The site on this bacterial DUF736 domain-containing protein posed a problem of polarity. Its strands carried many glutamates and several basic side chains, with nonpolar groups scattered among them. A binder had to cover those groups without stranding charges away from water.

Target sequence: MANIGTFTAQNNGFTGTVRTLTLNVKARFIPCDKSSEHAPDFRIQTLGGYDIGAAWQKISQAERPYLSVTLDDPSFPATLYARLIEEENGKHQLIWSRSKPSA

Starting nanobody, 118 residues: EVQLVESGGGLVQPGGSLTLSCAASGSTFSNYITAWYRQAPGKKRELVAGIYRSGIPFYMDSVKGRFTISRDNAKNSVYLQMNSLRAEDTAVYYCAAYRSYTDDEKYWGQGTLVTVSS

Backbone model:
Amino acid sequence: MANIGTFTAQNNGFTGTVRTLTLNVKARFIPCDKSSEHAPDFRIQTLGGYDIGAAWQKISQAERPYLSVTLDDPSFPATLYARLIEEENGKHQLIWSRSKPSA
Amino acid sequence: EVQLVESGGGLVQPGGSLTLSCAASGSTFSNYITAWYRQAPGKKRELVAGIYRSGIPFYMDSVKGRFTISRDNAKNSVYLQMNSLRAEDTAVYYCAAYRSYTDDEKYWGQGTLVTVSS
């Protein structure tokens, strides 16, 4: 698992940076209208309004809330899967994991 | 340190509505993520809905469209509006506040019982 971003809760969402060896992009988590049970809770856009992903509210086995995040773009070699979690100091960390479903 | 007190639980008919309240003392809700959990007899405690420090709400799929969470900073209180209640919503509802996802320090209220029955 790796930390690929730091986000701050602002207004109705989160704002921060996704940073990997090949990415350095500012992004926002924007609340979605809840049109169905399985619709995402947030869209994730770059600051210019370009859609880059989505997030779903989940709970871990330790009874902790987190956002399950997918990021994808034609320039990515593969979809990025991550969790957004709140750590000490109130910062939210975007933690990449290998929890991808079957290959 | 924050102390949490839930209220508003009771007996309600299926399809009815109920509003739960969580009042904080010792600190303000703006310093915490606040969430409602519930535990039915014989089941694991589950997250229902929550609100981040910024006031952004989030909901689990089982309650989306039926429950609404809100915060009143002037009253230092968080509310859970529960509509279209079902027998499966019967549980003890807990208010909880978190400092950090990775820290085990959680603050819990004592719970308020909601019974959905004819």

All structures and effects came from computation, not from experiment. Residues were numbered sequentially along each chain, without an antibody scheme. Every change was made in the binder, and each mutant was built from and compared with the template, meaning the best design up to that point.

## Mutant 1: R53Y, D103W and D104E

R53 in CDR2 grazed target E86, N89 and G90. In CDR3, D103 made a backbone hydrogen bond to target R64, which D104 only brushed. Provided all three changes were present, the binder's hold was predicted to loosen. No reliable complex emerged, and the template stood. The new aromatic rings may have been too bulky, but no change was tested alone.

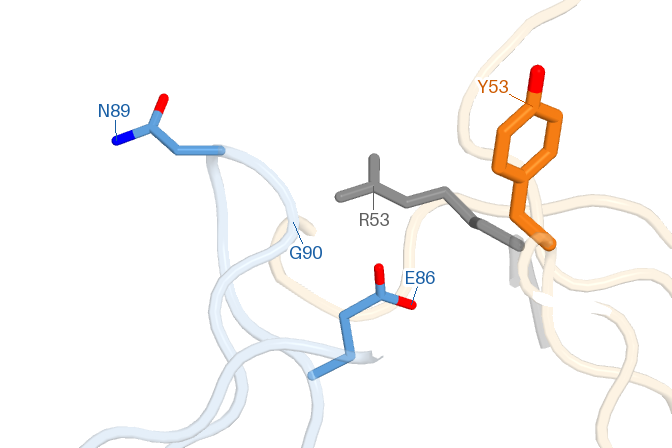
R53Y overlaid on the earlier pose near target E86, N89 and G90, with the old side chain gray, the new one orange and target residues blue. Each close-up shows one of several predicted models, with close polar atoms joined by dashes; a bond that most other predictions lack is treated as absent in the text.

## Mutant 2: S54Q

S54 in CDR2 lay just within reach of target A9. Changing it to glutamine was a probable impairment. The mutant could not be placed with confidence and was dropped; perhaps the longer side chain lacked room.

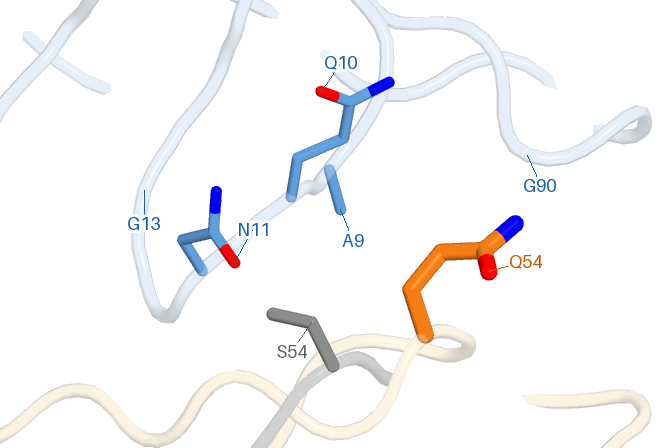
S54Q near target A9, Q10, N11, G13 and G90.

## Mutant 3: S54Y

The same serine beside target A9 became tyrosine. With S54Y in place, the modelled binder appeared to underperform the template. Its position was uncertain, and serine stayed. Losses with both an amide and a ring suggested a preference for small size.

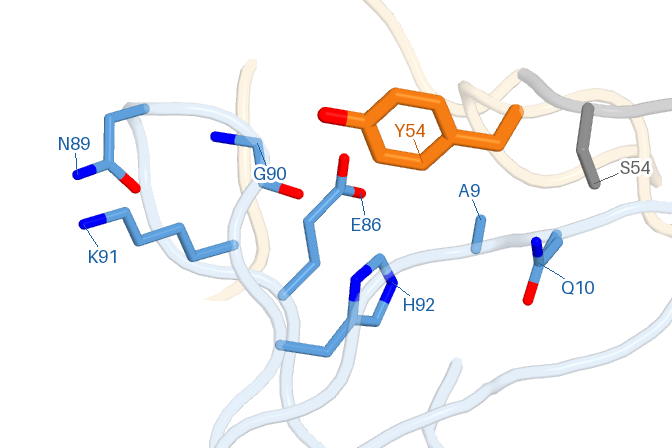
S54Y near target A9, E86, G90 and H92.

## Mutant 4: R99F

R99 in CDR3 had no lasting contact with the target. In predicted binding, R99F made the binder inferior to the template. No dependable structure explained the loss, and arginine was kept.

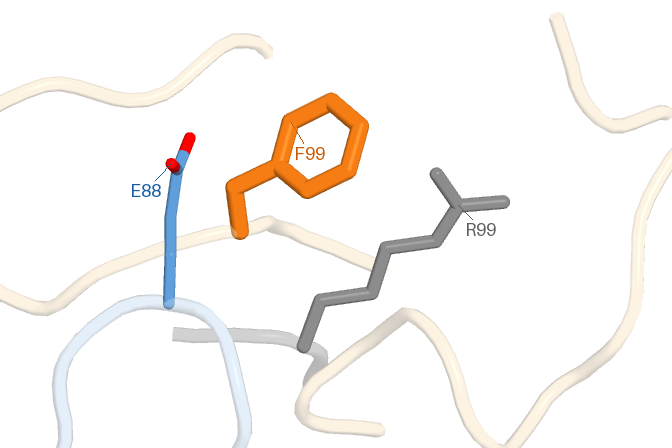
R99F beside target E88.

## Mutant 5: F58N, Y101S and D103E

F58 rested against target Q57 and P65, Y101 against target R64, P65, Y66 and I85, and D103 lay near target E88. Evaluating the three changes suggested poorer computed binding. The mutant found no convincing orientation and was discarded. Removing two rings plausibly cost packing, although D103E could have contributed.

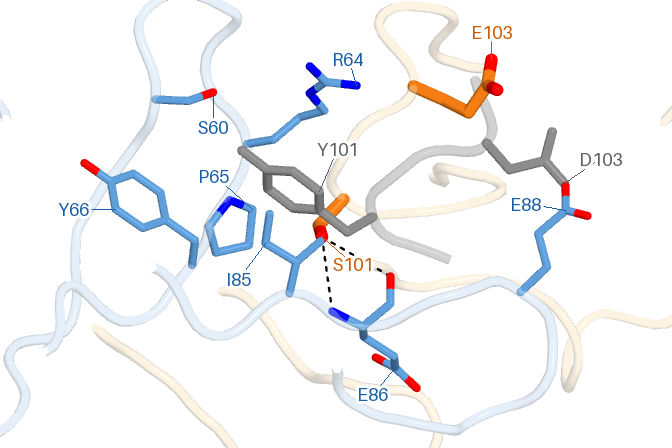
Y101S and D103E among target R64, P65, Y66, I85 and E88.

## Mutant 6: N31R and K106I

N31 in CDR1 had no steady partner. K106 in CDR3 hydrogen-bonded to the backbone of target E63 but lay against the likewise positive target R64. Provided both changes were present, the hold was expected to tighten, and this mutant became the template.

I106 still packed against target R64, R31 made no stable contact, and binder R99 gained a salt bridge to target E88. Relief of charge repulsion was a likely reason, though the two changes were never separated.

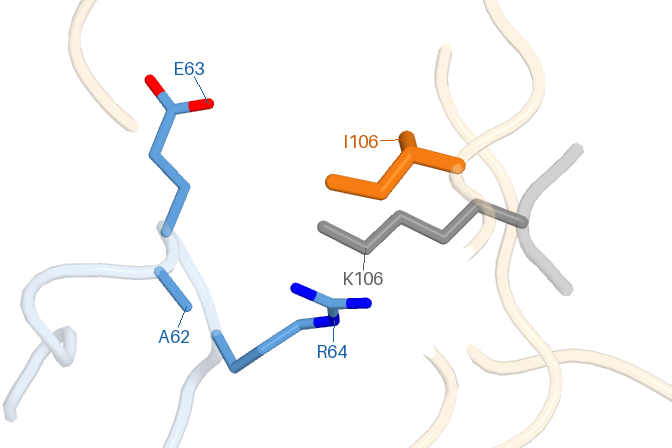
K106I beside target A62, E63 and R64.

## Mutant 7: Y52S, F58V and D104N

Y52 leaned on target E86, F58 covered target Q57 and P65, and D104 skimmed target R64. Together, the changes were a probable impairment and were not kept. The binding geometry was unresolved, but serine and valine may have left gaps where the CDR2 rings had been.

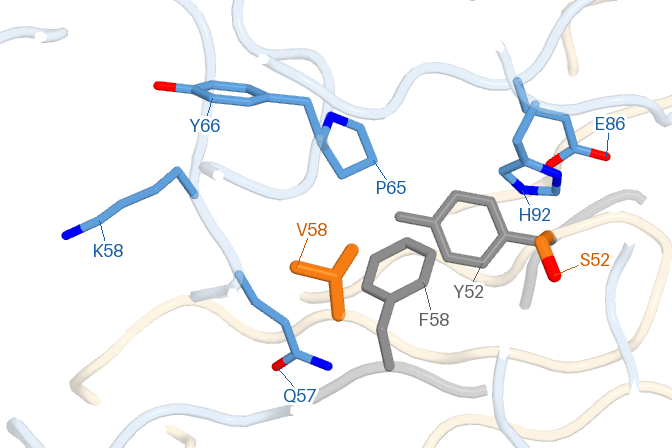
Y52S and F58V near target Q57, P65, E86 and H92.

## Mutant 8: R99H

R99 now packed against target E88 and formed a salt bridge with it. With R99H in place, the modelled binder appeared to match the template, which was retained. Histidine preserved the packing without the bridge, implying that this ion pair contributed little.

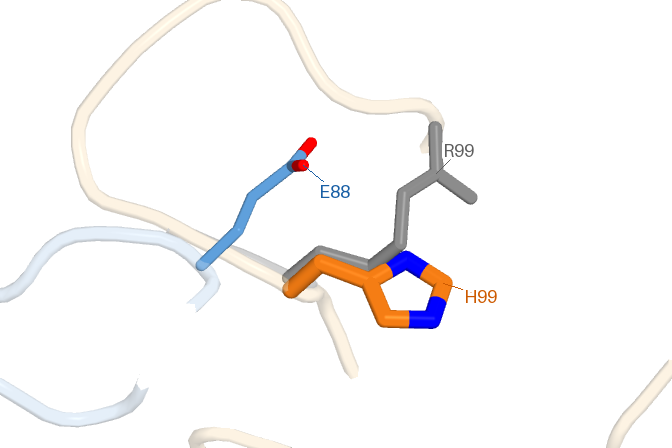
R99H beside target E88.

## Mutant 9: I56V

I56 in CDR2 contacted target A9, N12, G13 and F14. In predicted binding, I56V left the binder on par with the template. Valine kept only the contact with target N12, so the extra reach seemed dispensable. Isoleucine nevertheless stayed.

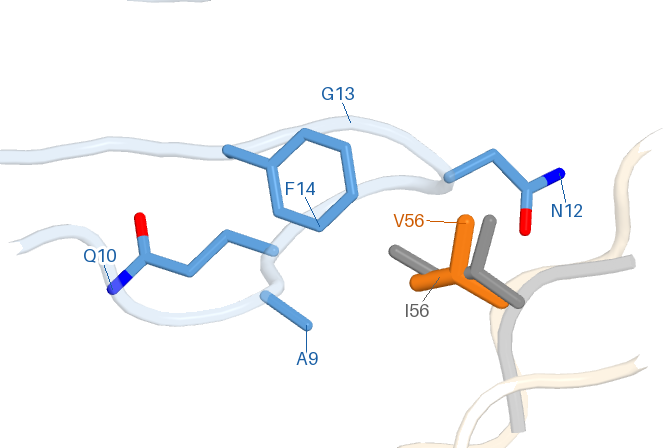
I56V near target A9, N12, G13 and F14.

## Mutant 10: Y59F

Y59 in CDR2 scarcely met target Q57. Calculations on Y59F suggested unchanged binding, and the template stood. Phenylalanine made the same glancing contact, so the hydroxyl apparently mattered little.

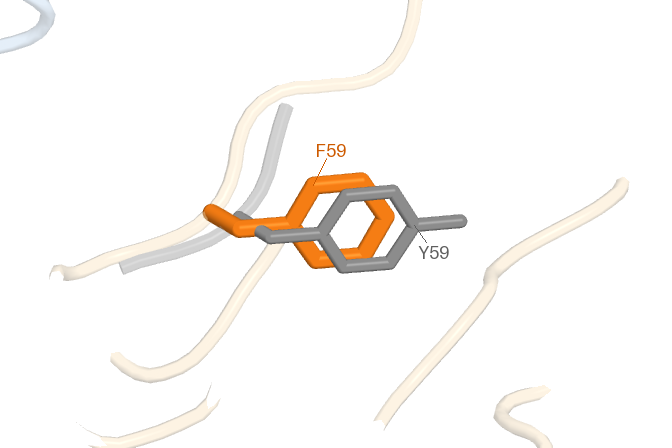
Y59F, with no target residue close enough to draw.

## Mutant 11: Y98H and Y101I

Both CDR3 tyrosines lay against target R64 and P65. Y101 also touched target S60, Y66 and I85, hydrogen-bonded to target R83 and paired backbones with target E86. With both replaced, the hold was predicted to loosen greatly. No trustworthy arrangement was found, and the tyrosines stayed. Isoleucine lacked the broad ring and hydroxyl that probably suited this spot, though Y98H may have shared the blame.

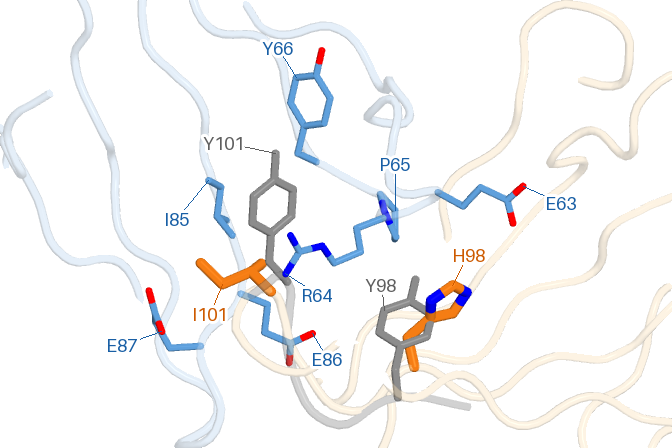
Y101I and Y98H among target R64, P65, Y66, I85 and E86.

## Mutant 12: I56N and F58I

I56 covered the patch around target A9 and F14, while F58 met target Q57 and P65. This pair of changes was a probable impairment and was set aside. The complex was poorly defined. Either polarity at 56 or loss of the ring at 58 could have disturbed packing.

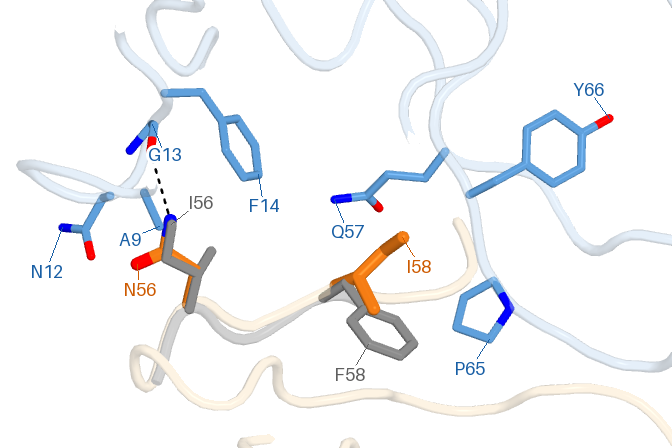
I56N and F58I near target A9, N12, F14, Q57 and P65.

## Mutant 13: R53A, T102S and D104T

In this template, R53 touched target E88 and G90 and hydrogen-bonded to the backbone of target E87 and E88. T102 grazed target E87, and D104 grazed target R64. With the changes in place, the modelled binder appeared to outbind the template, and replaced it.

A53 retained a backbone hydrogen bond to target E86. New hydrogen bonds joined S100 and S102 to target E87, and S54 to target E86 and H92, while I56 and R99 lost some packing. Smaller side chains may have let the serines settle against the glutamates, but the gain belonged to the set.

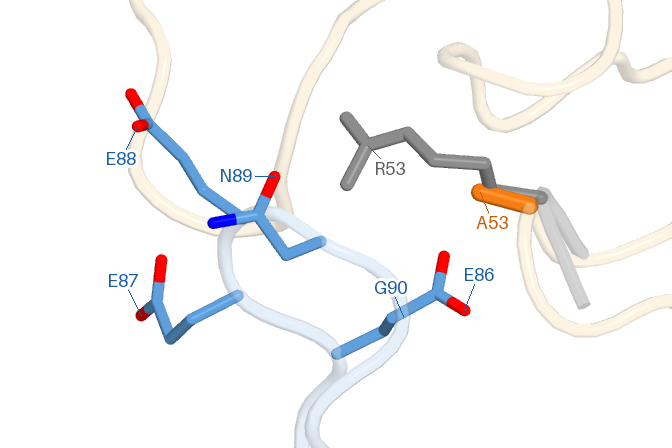
R53A beside target E86, E87, E88, N89 and G90.

## Mutant 14: F29V

F29 in CDR1 made no persistent contact with the target. In predicted binding, F29V made the binder superior to the template, and it was carried forward. Valine had no steady partner either, but framework Y37 gained packing against target E63, and L47 a backbone hydrogen bond to it. The effect was presumably indirect, perhaps through a shift in loop shape.

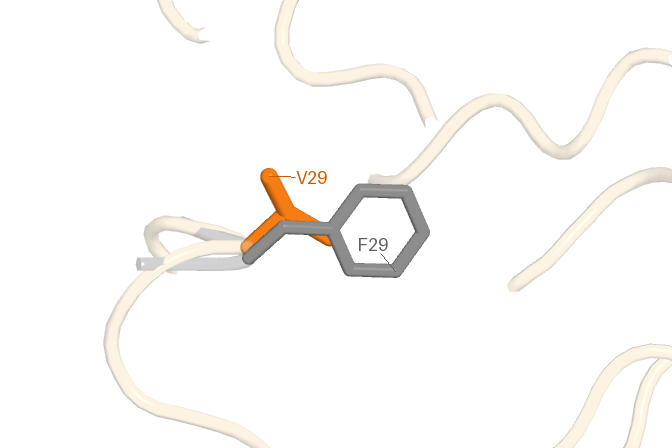
F29V, with no target residue near enough to show.

## Mutant 15: Y98K and Y101M

Y98 rested on target R64, and Y101 reached from target S60 and R64–Y66 across to R83, I85 and E86. Calculations on the pair suggested far poorer binding, so neither change was kept.

K98 had no stable contact, M101 touched only target P65 and E86, and binder Y37 lost its grip on target E63. Methionine reproduced none of the tyrosine's hydrogen bonds, and lysine may have been repelled by target R64. Either could have driven the loss.

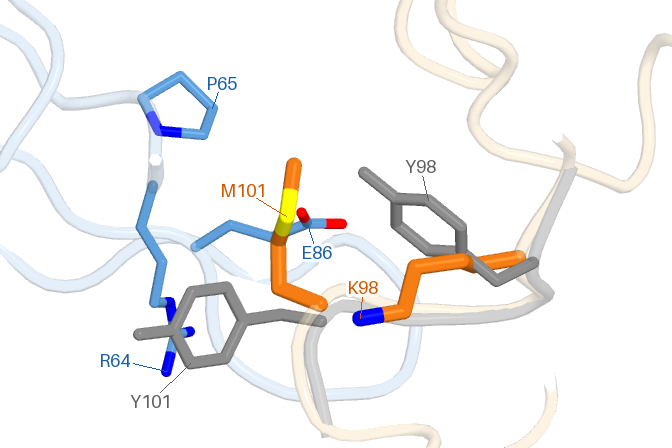
Y101M and Y98K near target R64, P65 and E86, with the old binder overlaid on the new pose.

## Mutant 16: Y52H

Y52 now lay against target P65, E86 and H92. Provided histidine took its place, the hold was expected to loosen sharply, and tyrosine stayed. H52 touched and hydrogen-bonded to target E86 but missed P65 and H92, while binder S54 lost its bonds to that glutamate. The new polar contact apparently could not replace the larger ring's fit.

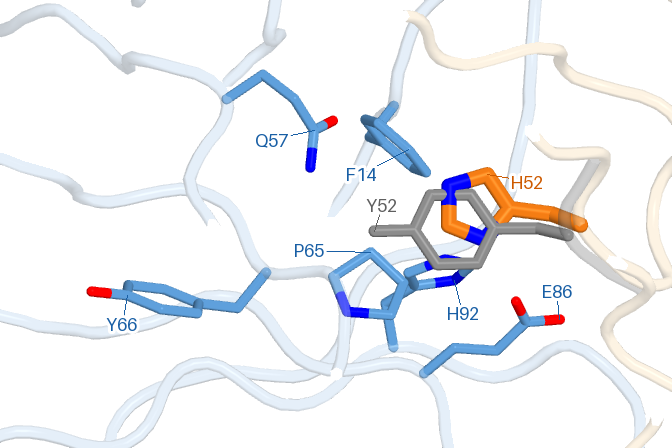
Y52H among target P65, Y66, E86 and H92.

## Mutant 17: T104D

T104 only brushed target R64. Restoring the original aspartate was a probable improvement and gave a new template. D104 also made only marginal contact, but L47 gained packing against target E63 and R64, while binder M60 and S100 lost contacts. Attraction to the arginine, which needs no close contact, may have helped. The result also suggested that mutant 13 had improved despite D104T.

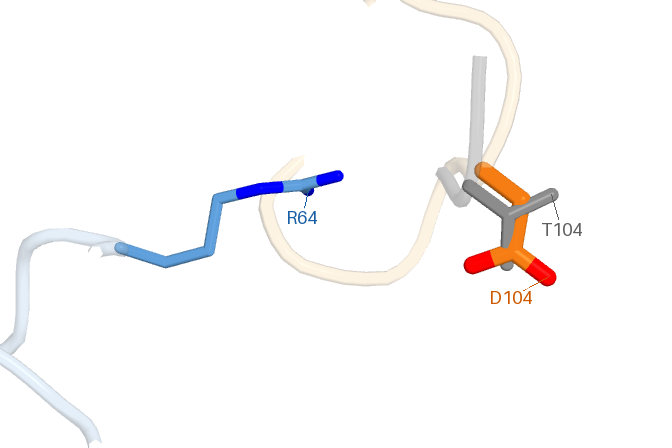
T104D beside target R64.

## Mutant 18: I33H and I56T

I33 in CDR1 touched target E86, and I56 touched target A9, N12 and F14. With both changes in place, the modelled binder appeared to underperform the template by a wide margin, and was discarded.

H33 kept its packing and added a hydrogen bond to the backbone of target E87, while T56 reached only target N12. Binder R45 and D61 gained salt bridges, but L47 lost its contacts with target E63 and R64. Since the similarly sized valine had been tolerated at 56, polarity there or histidine at 33 seemed likelier causes than lost reach.

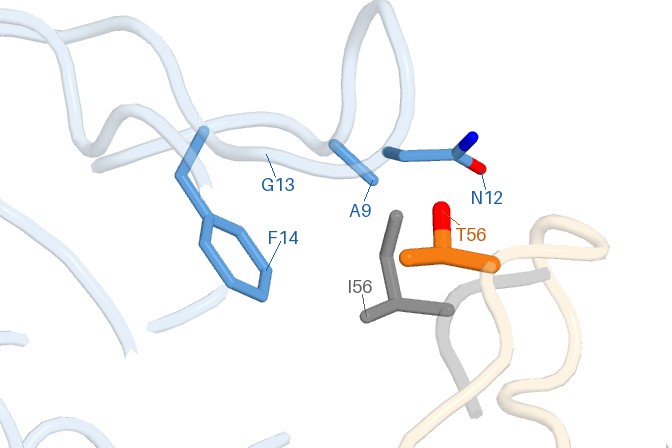
I56T near target A9, N12, G13 and F14.

## What the target asked of a binder

The best design was mutant 17, predicted to bind far better than the starting nanobody, with a confidently modelled interface. It carried F29V, N31R, R53A, T102S and K106I.

Final sequence: EVQLVESGGGLVQPGGSLTLSCAASGSTVSRYITAWYRQAPGKKRELVAGIYASGIPFYMDSVKGRFTISRDNAKNSVYLQMNSLRAEDTAVYYCAAYRSYSDDEIYWGQGTLVTVSS

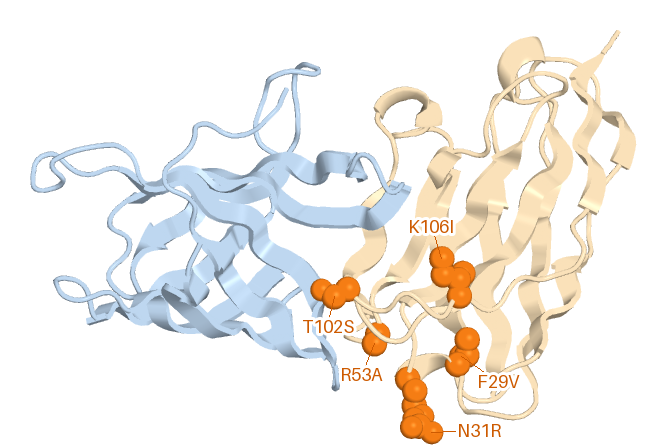
The whole final complex, with the target pale blue, the binder pale orange and side chains differing from the start as orange spheres.

The predictions favored an aromatic core: binder Y101 spanning target R64–Y66 and R83, I85 and E86, Y52 against target P65, E86 and H92, F58 on target P65, and Y98 on target R64. Every mutant replacing one of these fared worse, although only Y52 was tested alone. Nonpolar side chains at binder 33 and 56 appeared to support this core, as did framework Y37 and L47 around target E63.

Around the core, the predictions favored small residues at binder 53, 54 and 102, which hydrogen-bonded to target E86 and E87. Near target R64, they favored aspartate at binder 104 and, in a paired change, isoleucine over lysine at 106. Valine at binder 29 helped without steady contact. They argued against enlarging S54, shrinking the central rings, or trading nonpolar packing for extra hydrogen bonds and salt bridges, even on so charged a surface.